# Side-chain changes in a minibinder against a Bacillota CDI immunity protein

The target was a CDI immunity protein domain-containing protein from Bacillota.

Target sequence: MFMNEKKIMDNEWNKNFIKGIFINKSRIMKCIDVILTKEEVVFDDVCMIATYSTYEDSDPEQCEMDEVVLSMEFAGYPEELSYLKYKEFFKLIEYGLEEKISRFEESEKEEILKELEKARSLVG

Starting minibinder sequence: SGKKRELLKNSKDPVSQLVYKVLDKMVEEGKKPEELIDVAAELLAEEAPKLTPEQIADFFELIDFYHKFFLDLDERLKEEGKIPN

Here is the predicted structure of the unmutated complex.
Amino acid sequence: MFMNEKKIMDNEWNKNFIKGIFINKSRIMKCIDVILTKEEVVFDDVCMIATYSTYEDSDPEQCEMDEVVLSMEFAGYPEELSYLKYKEFFKLIEYGLEEKISRFEESEKEEILKELEKARSLVG
Amino acid sequence: SGKKRELLKNSKDPVSQLVYKVLDKMVEEGKKPEELIDVAAELLAEEAPKLTPEQIADFFELIDFYHKFFLDLDERLKEEGKIPN
């Protein structure tokens, strides 16, 4: 058992994480909204995008105020974590959308892109 | 911490709930990552009448994601000597 063990992941892992999450509009919108709200989001009881407000200062997973944490936690395996600045996370979202945006109806695309522009204005 | 575990348990989406059931069954039965597709198919057969075609498609995409993820994780742990080959 790998209790308390954590592993810091790389950008290839980040790319796979975001593509796996980006299966539908609802999940995409929730990911973008992390930048707007600074609140965590959880998928499938396994994947989380966490923020500074998610953790307490005593938590070893805690990030900086300008970071998000991509987290994968499943029983019996070490927790996998990746720390990204909000600008990096925004670029990861853009990467995840490259292949997916064309699959949505025009009104849905418009909604996603509008939310993305709000997030872009916040990360500079 | 206990807050993170509490947050993780709050999924209300039927697709997410079914995905979690698949993963939980894998752990409960001691299944290896290569068996994930078979477990998913078994559980989907029971639940498919309750799901829309879009939800079924989402389920398959998530299962494919988790299948690849756990095969890769298992390989990494073997390479690191943390589990047997």
């Amino acid at each position: 058992m790998f209790m308390n063990e954590k592993k810091i992941m790389d950008n290839e892992w980040n790319k796979n994480f975001i593509k796996g999450i980006f299966i539908n509009k609802s999940r995409i919108m929730k990911c973008i909204d992390v930048i707007l709200t600074k609140e965590e989001v959880v998928f499938d009881d396994v994947c989380m995008i966490a923020t500074y407000s998610t953790y307490e200062d005593s938590d070893p997973e805690q990030c900086e105020m300008d970071e998000v944490v991509l987290s994968m936690e499943f029983a019996g395996y070490p927790e996998e974590l990746s720390y990204l600045k909000y600008k990096e996370f925004f670029k990861l979202i853009e990467y995840g959308l490259e292949e997916k945006i064309s699959r949505f109806e025009e009104s849905e695309k418009e909604e996603i892109l509008k939310e993305l522009e709000k997030a872009r204005s916040l990360v500079g | 911490s206990g807050k993170k575990r509490e947050l993780l348990k709050n999924s209300k989406d039927p697709v997410s709930q079914l995905v979690y059931k698949v993963l939980d069954k894998m752990v409960e039965e001691g299944k290896k990552p290569e068996e994930l597709i078979d477990v998913a198919a078994e559980l989907l057969a029971e639940e498919a009448p309750k799901l829309t075609p879009e939800q079924i498609a989402d389920f398959f995409e998530l299962i494919d994601f988790y299948h690849k993820f756990f095969l890769d994780l298992d390989e990494r742990l073997k390479e690191e000597g943390k589990i047997p080959n």

All structures and binding outcomes described here were predicted by computation, and none was measured.

## E61->D

The first round made the binder change E61->D, which was predicted to be harmless but no help. In helix 4, the glutamate had rested against target I23 and formed a salt bridge with target R103. The shorter aspartate kept only the I23 contact, suggesting that the bridge contributed little. The starting design was retained.

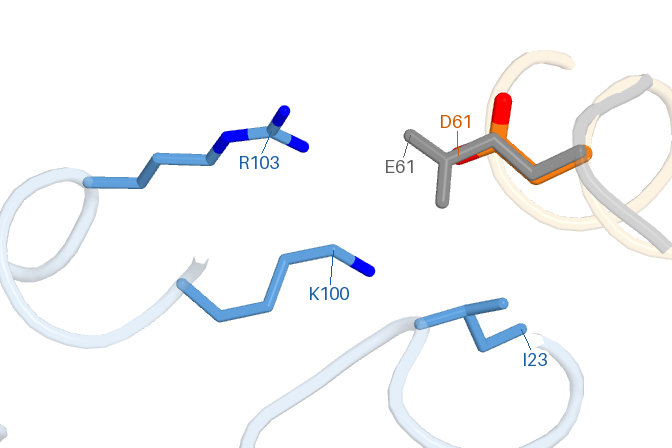
E61->D, with the old side chain in gray, the new one in orange and target I23, K100 and R103 in blue. The close-ups each come from a single predicted structure, whose polar contacts are dashed; a bond that most other predictions lack is treated as absent in the text.

## L23->F/E61->R

With L23->F/E61->R, the modelled interface improved. In helix 2, phenylalanine kept the leucine's contact with target F74 and also reached target V46, while R61 stayed against target I23 without the salt bridge. Fuller hydrophobic packing at position 23 was a plausible cause, although neither change was tested alone. Both were carried forward.

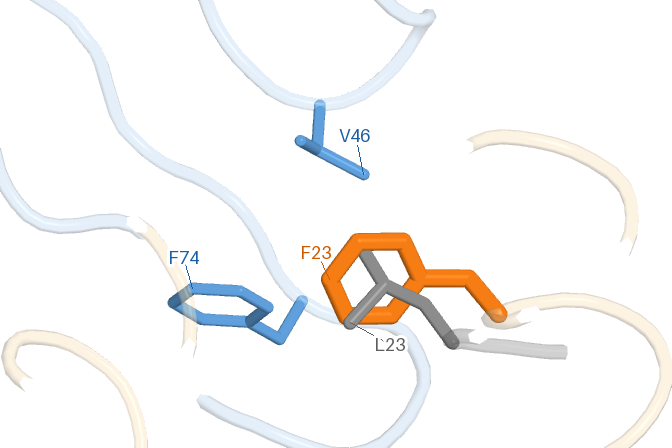
L23->F beside target V46 and F74.

## E80->D

E80->D was computed to be neutral relative to the best design so far and was not adopted. The binder's glutamate had paired with target K7, whereas aspartate found no stable partner, so this salt bridge appeared dispensable.

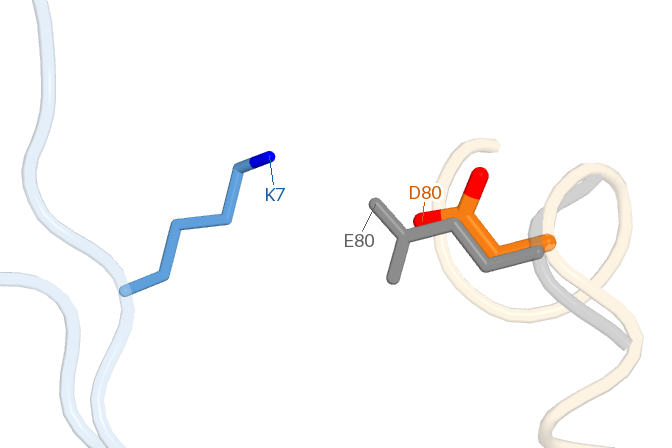
E80->D near target K7.

## S16->D/L62->K

The calculation strongly disfavored S16->D/L62->K, and the pair was discarded. Binder S16 had hydrogen-bonded to target R27 and D44; aspartate lost those bonds and put a negative charge beside D44. Lysine at 62 formed a salt bridge with D44 but lay close to the positive R27. Each change thus brought like charges together, and either repulsion could have contributed.

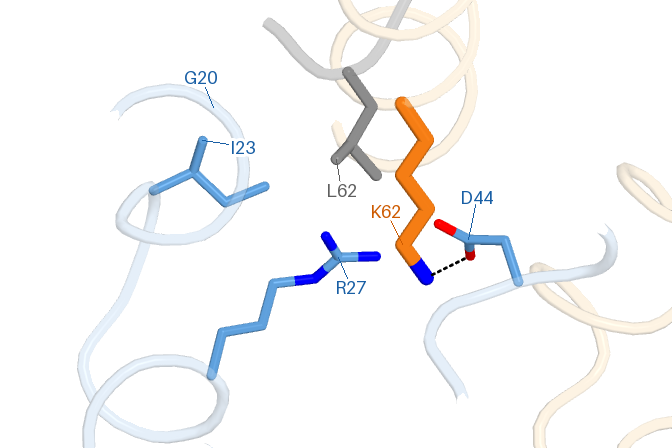
L62->K among target G20, I23, R27 and D44.

## F70->W/D74->Y

F70->W/D74->Y left the modelled interface about as good as before, and neither change was kept. Tryptophan met the same target rings as the phenylalanine had, F74 and Y77. Tyrosine at binder position 74 stayed against Y77 but lacked the aspartate's hydrogen bond to it. Neither larger side chain found a new partner.

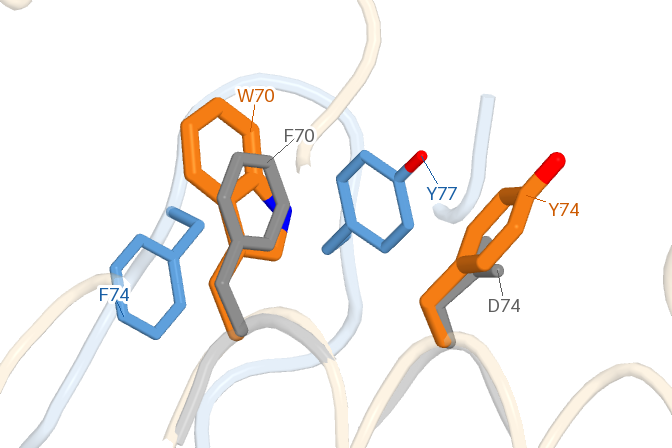
F70->W/D74->Y with target F74 and Y77.

## L7->F/F69->L

The next round, L7->F/F69->L, made no appreciable difference to the prediction and was set aside. Binder position 7 added target E40 to its contact with V42. Leucine at 69 held on to target M72 and F74 but no longer reached W13, N16 or F17. Either both effects were small or they offset each other.

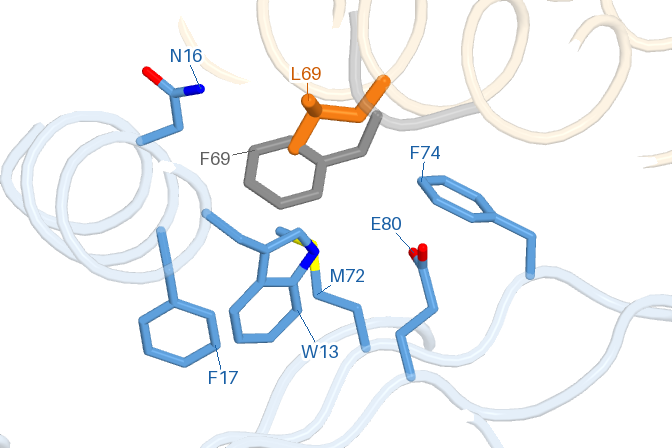
F69->L with target W13, N16, F17, M72, F74 and E80.

## L73->F

L73->F was computed to be unfavorable, so leucine stayed. The ring preserved contacts with target Y77 and E80 and added P78, while elsewhere binder S16 lost its hydrogen bond to target R27. The extra bulk may have shifted how the binder sat, though the local contacts did not explain the decline.

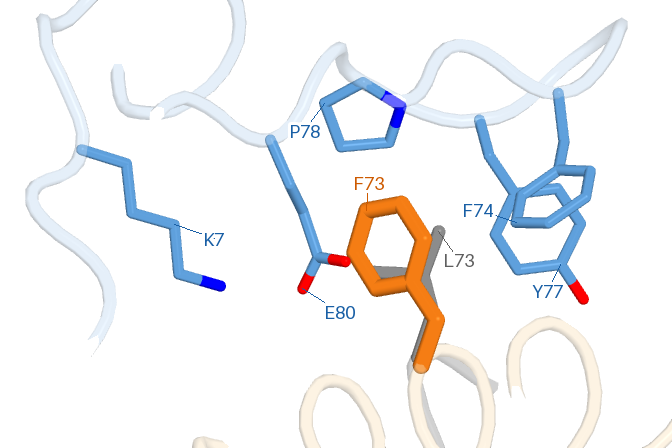
L73->F with target K7, F74, Y77, P78 and E80.

## Y66->V/K82->D

The modelled interface deteriorated sharply with Y66->V/K82->D, and both changes were dropped. From helix 4, Y66 had hydrogen-bonded to target D44 and lain against V46, C47, M72 and F74; valine reached only V46 and F74. In the binder's terminal loop, aspartate at 82 lost the salt bridge to target E5. Removing the tyrosine's combined polar and nonpolar fit seemed the likelier cause, but it was not isolated.

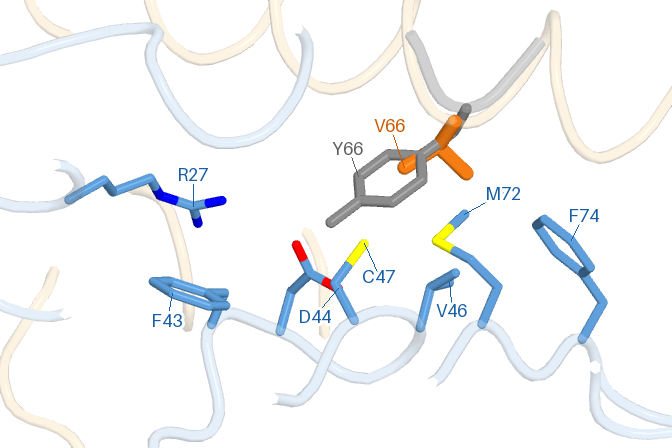
Y66->V with target residues including D44, V46, C47, M72 and F74.

## F65->D/F69->Y

F65->D/F69->Y was predicted to be harmless, without a gain that would carry it forward. Binder F65 had covered target F17, G20, I21 and M72, whereas aspartate merely grazed G20. Tyrosine at 69 retained target M72 and F74 but lost W13, N16 and F17. The contacts did not explain why so much packing could be spared.

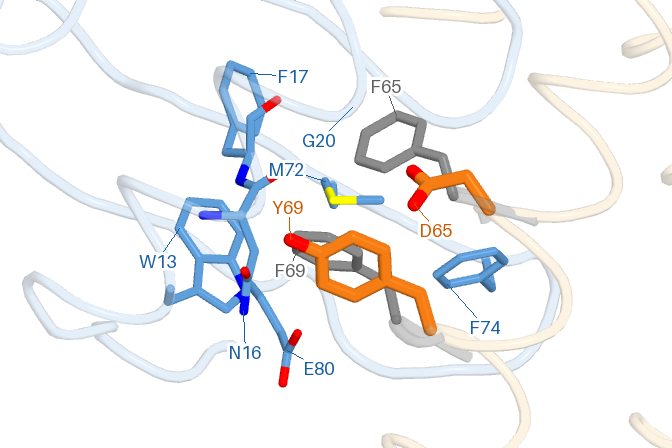
F65->D/F69->Y with target residues including W13, F17, G20, M72 and F74.

## S16->T/E80->R

S16->T/E80->R was computed to be highly unfavorable and was rejected. Threonine only brushed target R27 and D44, where serine had made hydrogen bonds, perhaps because its branched side chain fitted poorly. Arginine at binder position 80 replaced the attraction to target K7 with a like charge. Simply losing that bridge had been tolerated, which pointed to repulsion, the threonine or both.

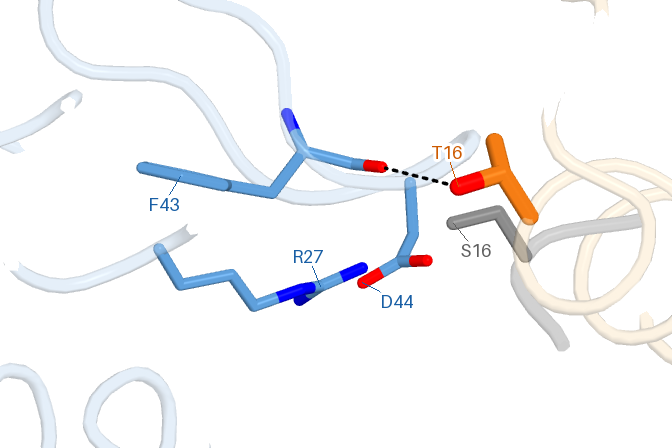
S16->T beside target R27, F43 and D44.

## S16->A/R61->E

The calculation favored S16->A/R61->E, which became the best design so far. Alanine gave up the serine's hydrogen bonds and nestled against target D44, suggesting that small size mattered more here than a hydroxyl. The restored glutamate at 61 kept the contact with target I23 and formed salt bridges with target K100 and R103, a better charge match than arginine. The gain could not be assigned to either change alone.

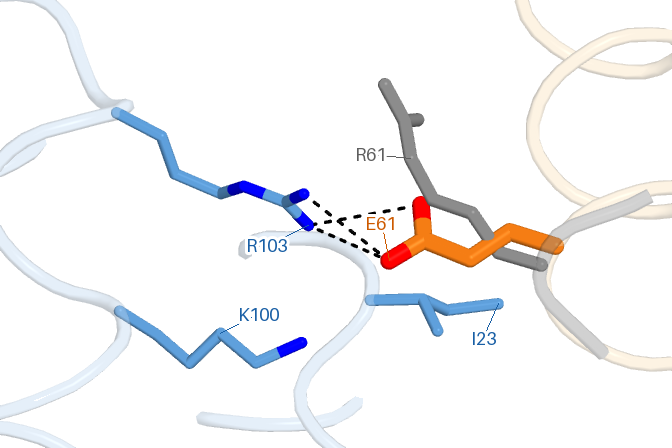
R61->E with target I23, K100 and R103.

## R5->V/I83->V

R5->V/I83->V was predicted to be harmful and went no further. In helix 1, R5 had formed a salt bridge with target D45, which valine scarcely reached. In the binder's terminal loop, position 83 exchanged target Y77 for F2. The lost charge pair may have been responsible, although contacts also shifted elsewhere, including the loss of that between binder A16 and target D44.

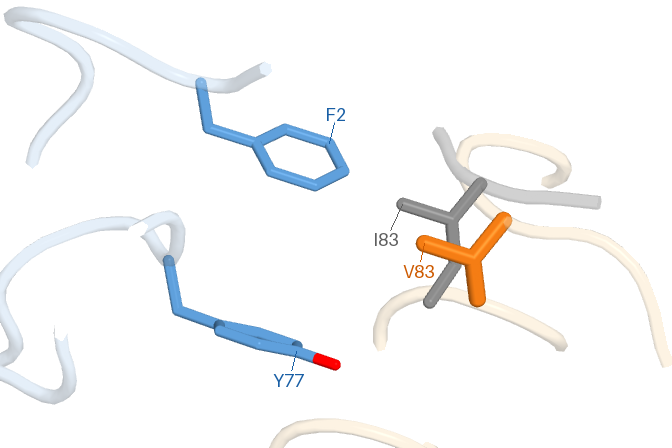
I83->V with target F2 and Y77.

## P33->V

The change P33->V was neither favored nor disfavored by the calculation, and proline remained. This helix 3 residue had leaned against target Y77, and valine made only a glancing contact, implying that the position contributed little.

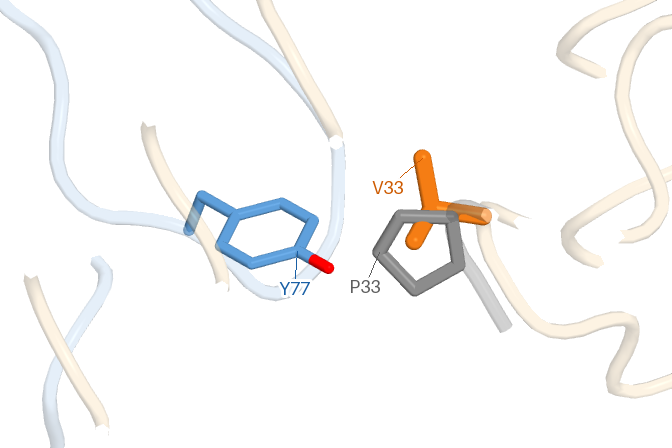
P33->V near target Y77.

## L8->N/E61->F

Under L8->N/E61->F, the modelled interface deteriorated, and the pair was not kept. Asparagine in helix 1 still met target V42 and D45 but lost D44. Phenylalanine at 61 lay against target G20 and I23, forfeiting the bridges to K100 and R103. Because position 61 had tolerated losing a bridge before, the polar replacement for L8 may have carried some of the cost.

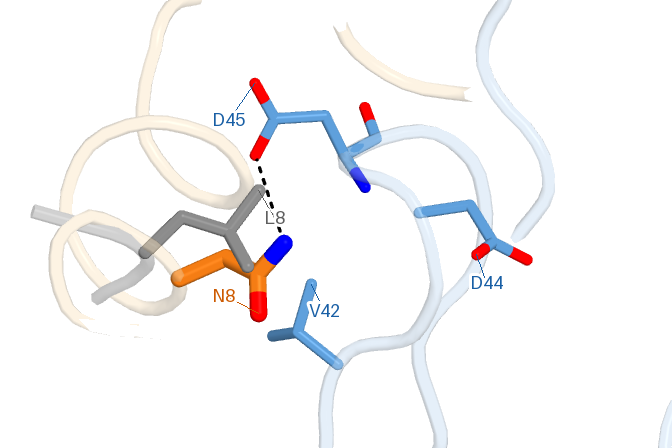
L8->N beside target V42, D44 and D45.

## V19->N/F23->R

V19->N/F23->R, both in helix 2, was computed to be unfavorable and was discarded. Asparagine added a hydrogen bond to target D44, and arginine formed a salt bridge with target D45 and touched A75. However, the phenylalanine's contacts with target V46 and F74 disappeared. The new polar bonds probably did not repay the lost hydrophobic packing and the cost of stripping water from polar groups.

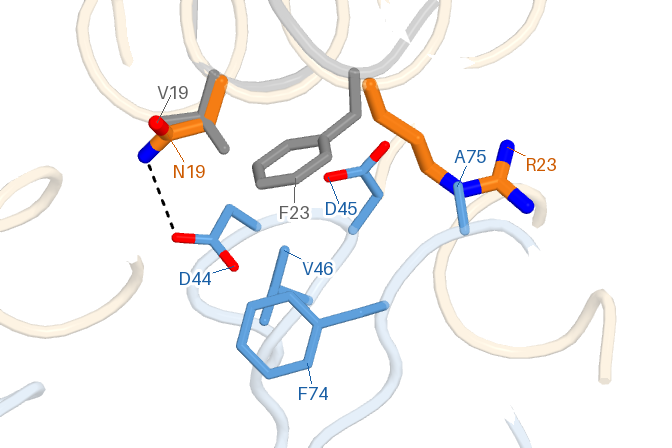
V19->N/F23->R with target D44, D45, V46, F74 and A75.

## K4->I/F69->Y

The round with K4->I/F69->Y was predicted to be neutral, leaving the best design so far in place. Isoleucine kept contact with target V42 and M48 but lost the lysine's hydrogen bond to S71 and salt bridges to E73 and E79. Tyrosine at 69 withdrew from target N16 and F17 and this time hydrogen-bonded to target W13 and E80. Gains and losses may have balanced.

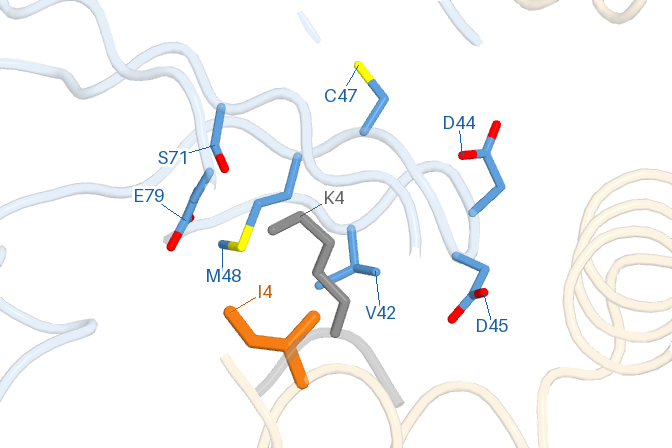
K4->I with target residues including V42, M48, S71 and E79.

## D74->Y

On its own, D74->Y was predicted to be helpful, and it was carried forward. The binder's tyrosine gave up the aspartate's hydrogen bond to target Y77 but stayed against that residue, possibly offering its ring a better surface. Binder L73 also gained target K7, and binder K82 gained target F2 and a salt bridge to E5. The same change had brought no gain alongside F70->W, so the tryptophan or the earlier background may have masked its benefit.

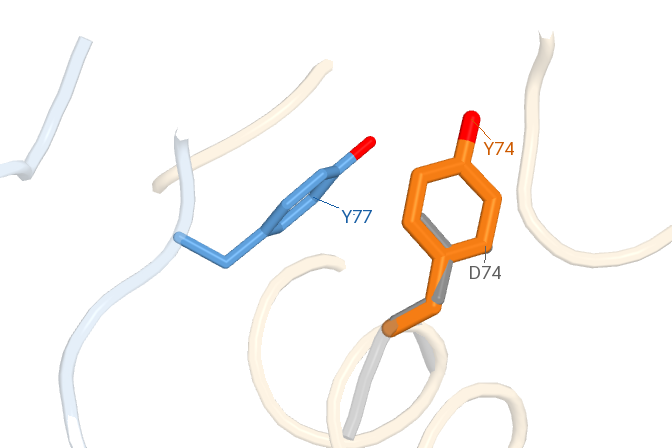
D74->Y beside target Y77.

## F60->K

F60->K was computed to have essentially no effect and was not retained. Neither side chain made lasting contact with the target from this helix 4 position, consistent with a site outside the interface.

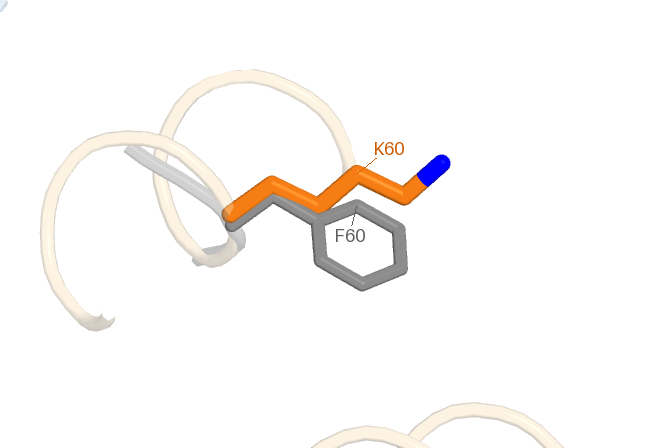
F60->K, with no target residue near enough to be drawn.

## L77->I

The calculation disfavored L77->I, and leucine was kept. Both isomers touched target Y77 and P78, so the local contacts offered no explanation. Branching nearer the backbone may have altered the binder's seating, since binder K3 lost its packing against target T54 and binder K4 lost target D45 and V46.

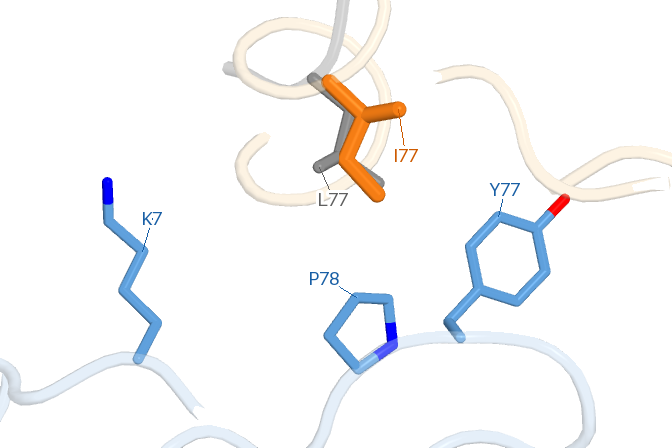
L77->I with target K7, Y77 and P78.

## S16->A/L23->F/D74->Y and what the target favored

The best design overall carried S16->A/L23->F/D74->Y, with position 61 back at its original glutamate. It was computed to be far more favorable than the start, and its interface was predicted with confidence.

Final sequence: SGKKRELLKNSKDPVAQLVYKVFDKMVEEGKKPEELIDVAAELLAEEAPKLTPEQIADFFELIDFYHKFFLDLYERLKEEGKIPN

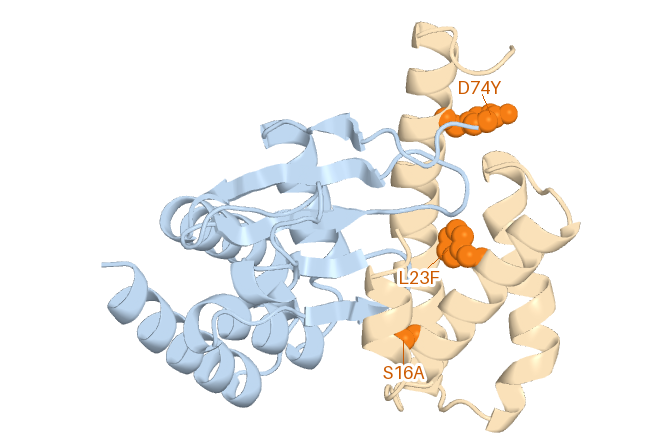
The final complex, with the target in pale blue, the binder in pale orange and the side chains that differ from the start as orange spheres.

The predictions favored a binder that laid aromatic side chains over the target's nonpolar surface: F23 against target V46 and F74, Y74 against target Y77, and Y66 spanning target V46, C47, M72 and F74 while hydrogen-bonding to D44. Leucine was preferred to phenylalanine at binder position 73 and to isoleucine at 77. Around target D44 and D45, the favored binder had a small, uncharged, unbranched residue at 16, hydrophobic residues at 8 and 19, and arginine at 5, with L62 nearby against target R27. Of these preferences, only those at 73, 74 and 77 rested on single changes.

Glutamate at binder position 61 suited the target's K100 and R103, although its salt bridging appeared dispensable, as did that of binder E80. Positions 33 and 60 tolerated the replacements tried, as did 4, 7, 65, 69 and 70 within pairs. The predictions argued against designs that placed new like charges beside target R27, D44 or K7, shortened binder Y66, or traded the hydrophobic packing of helix 2 for polar bonds.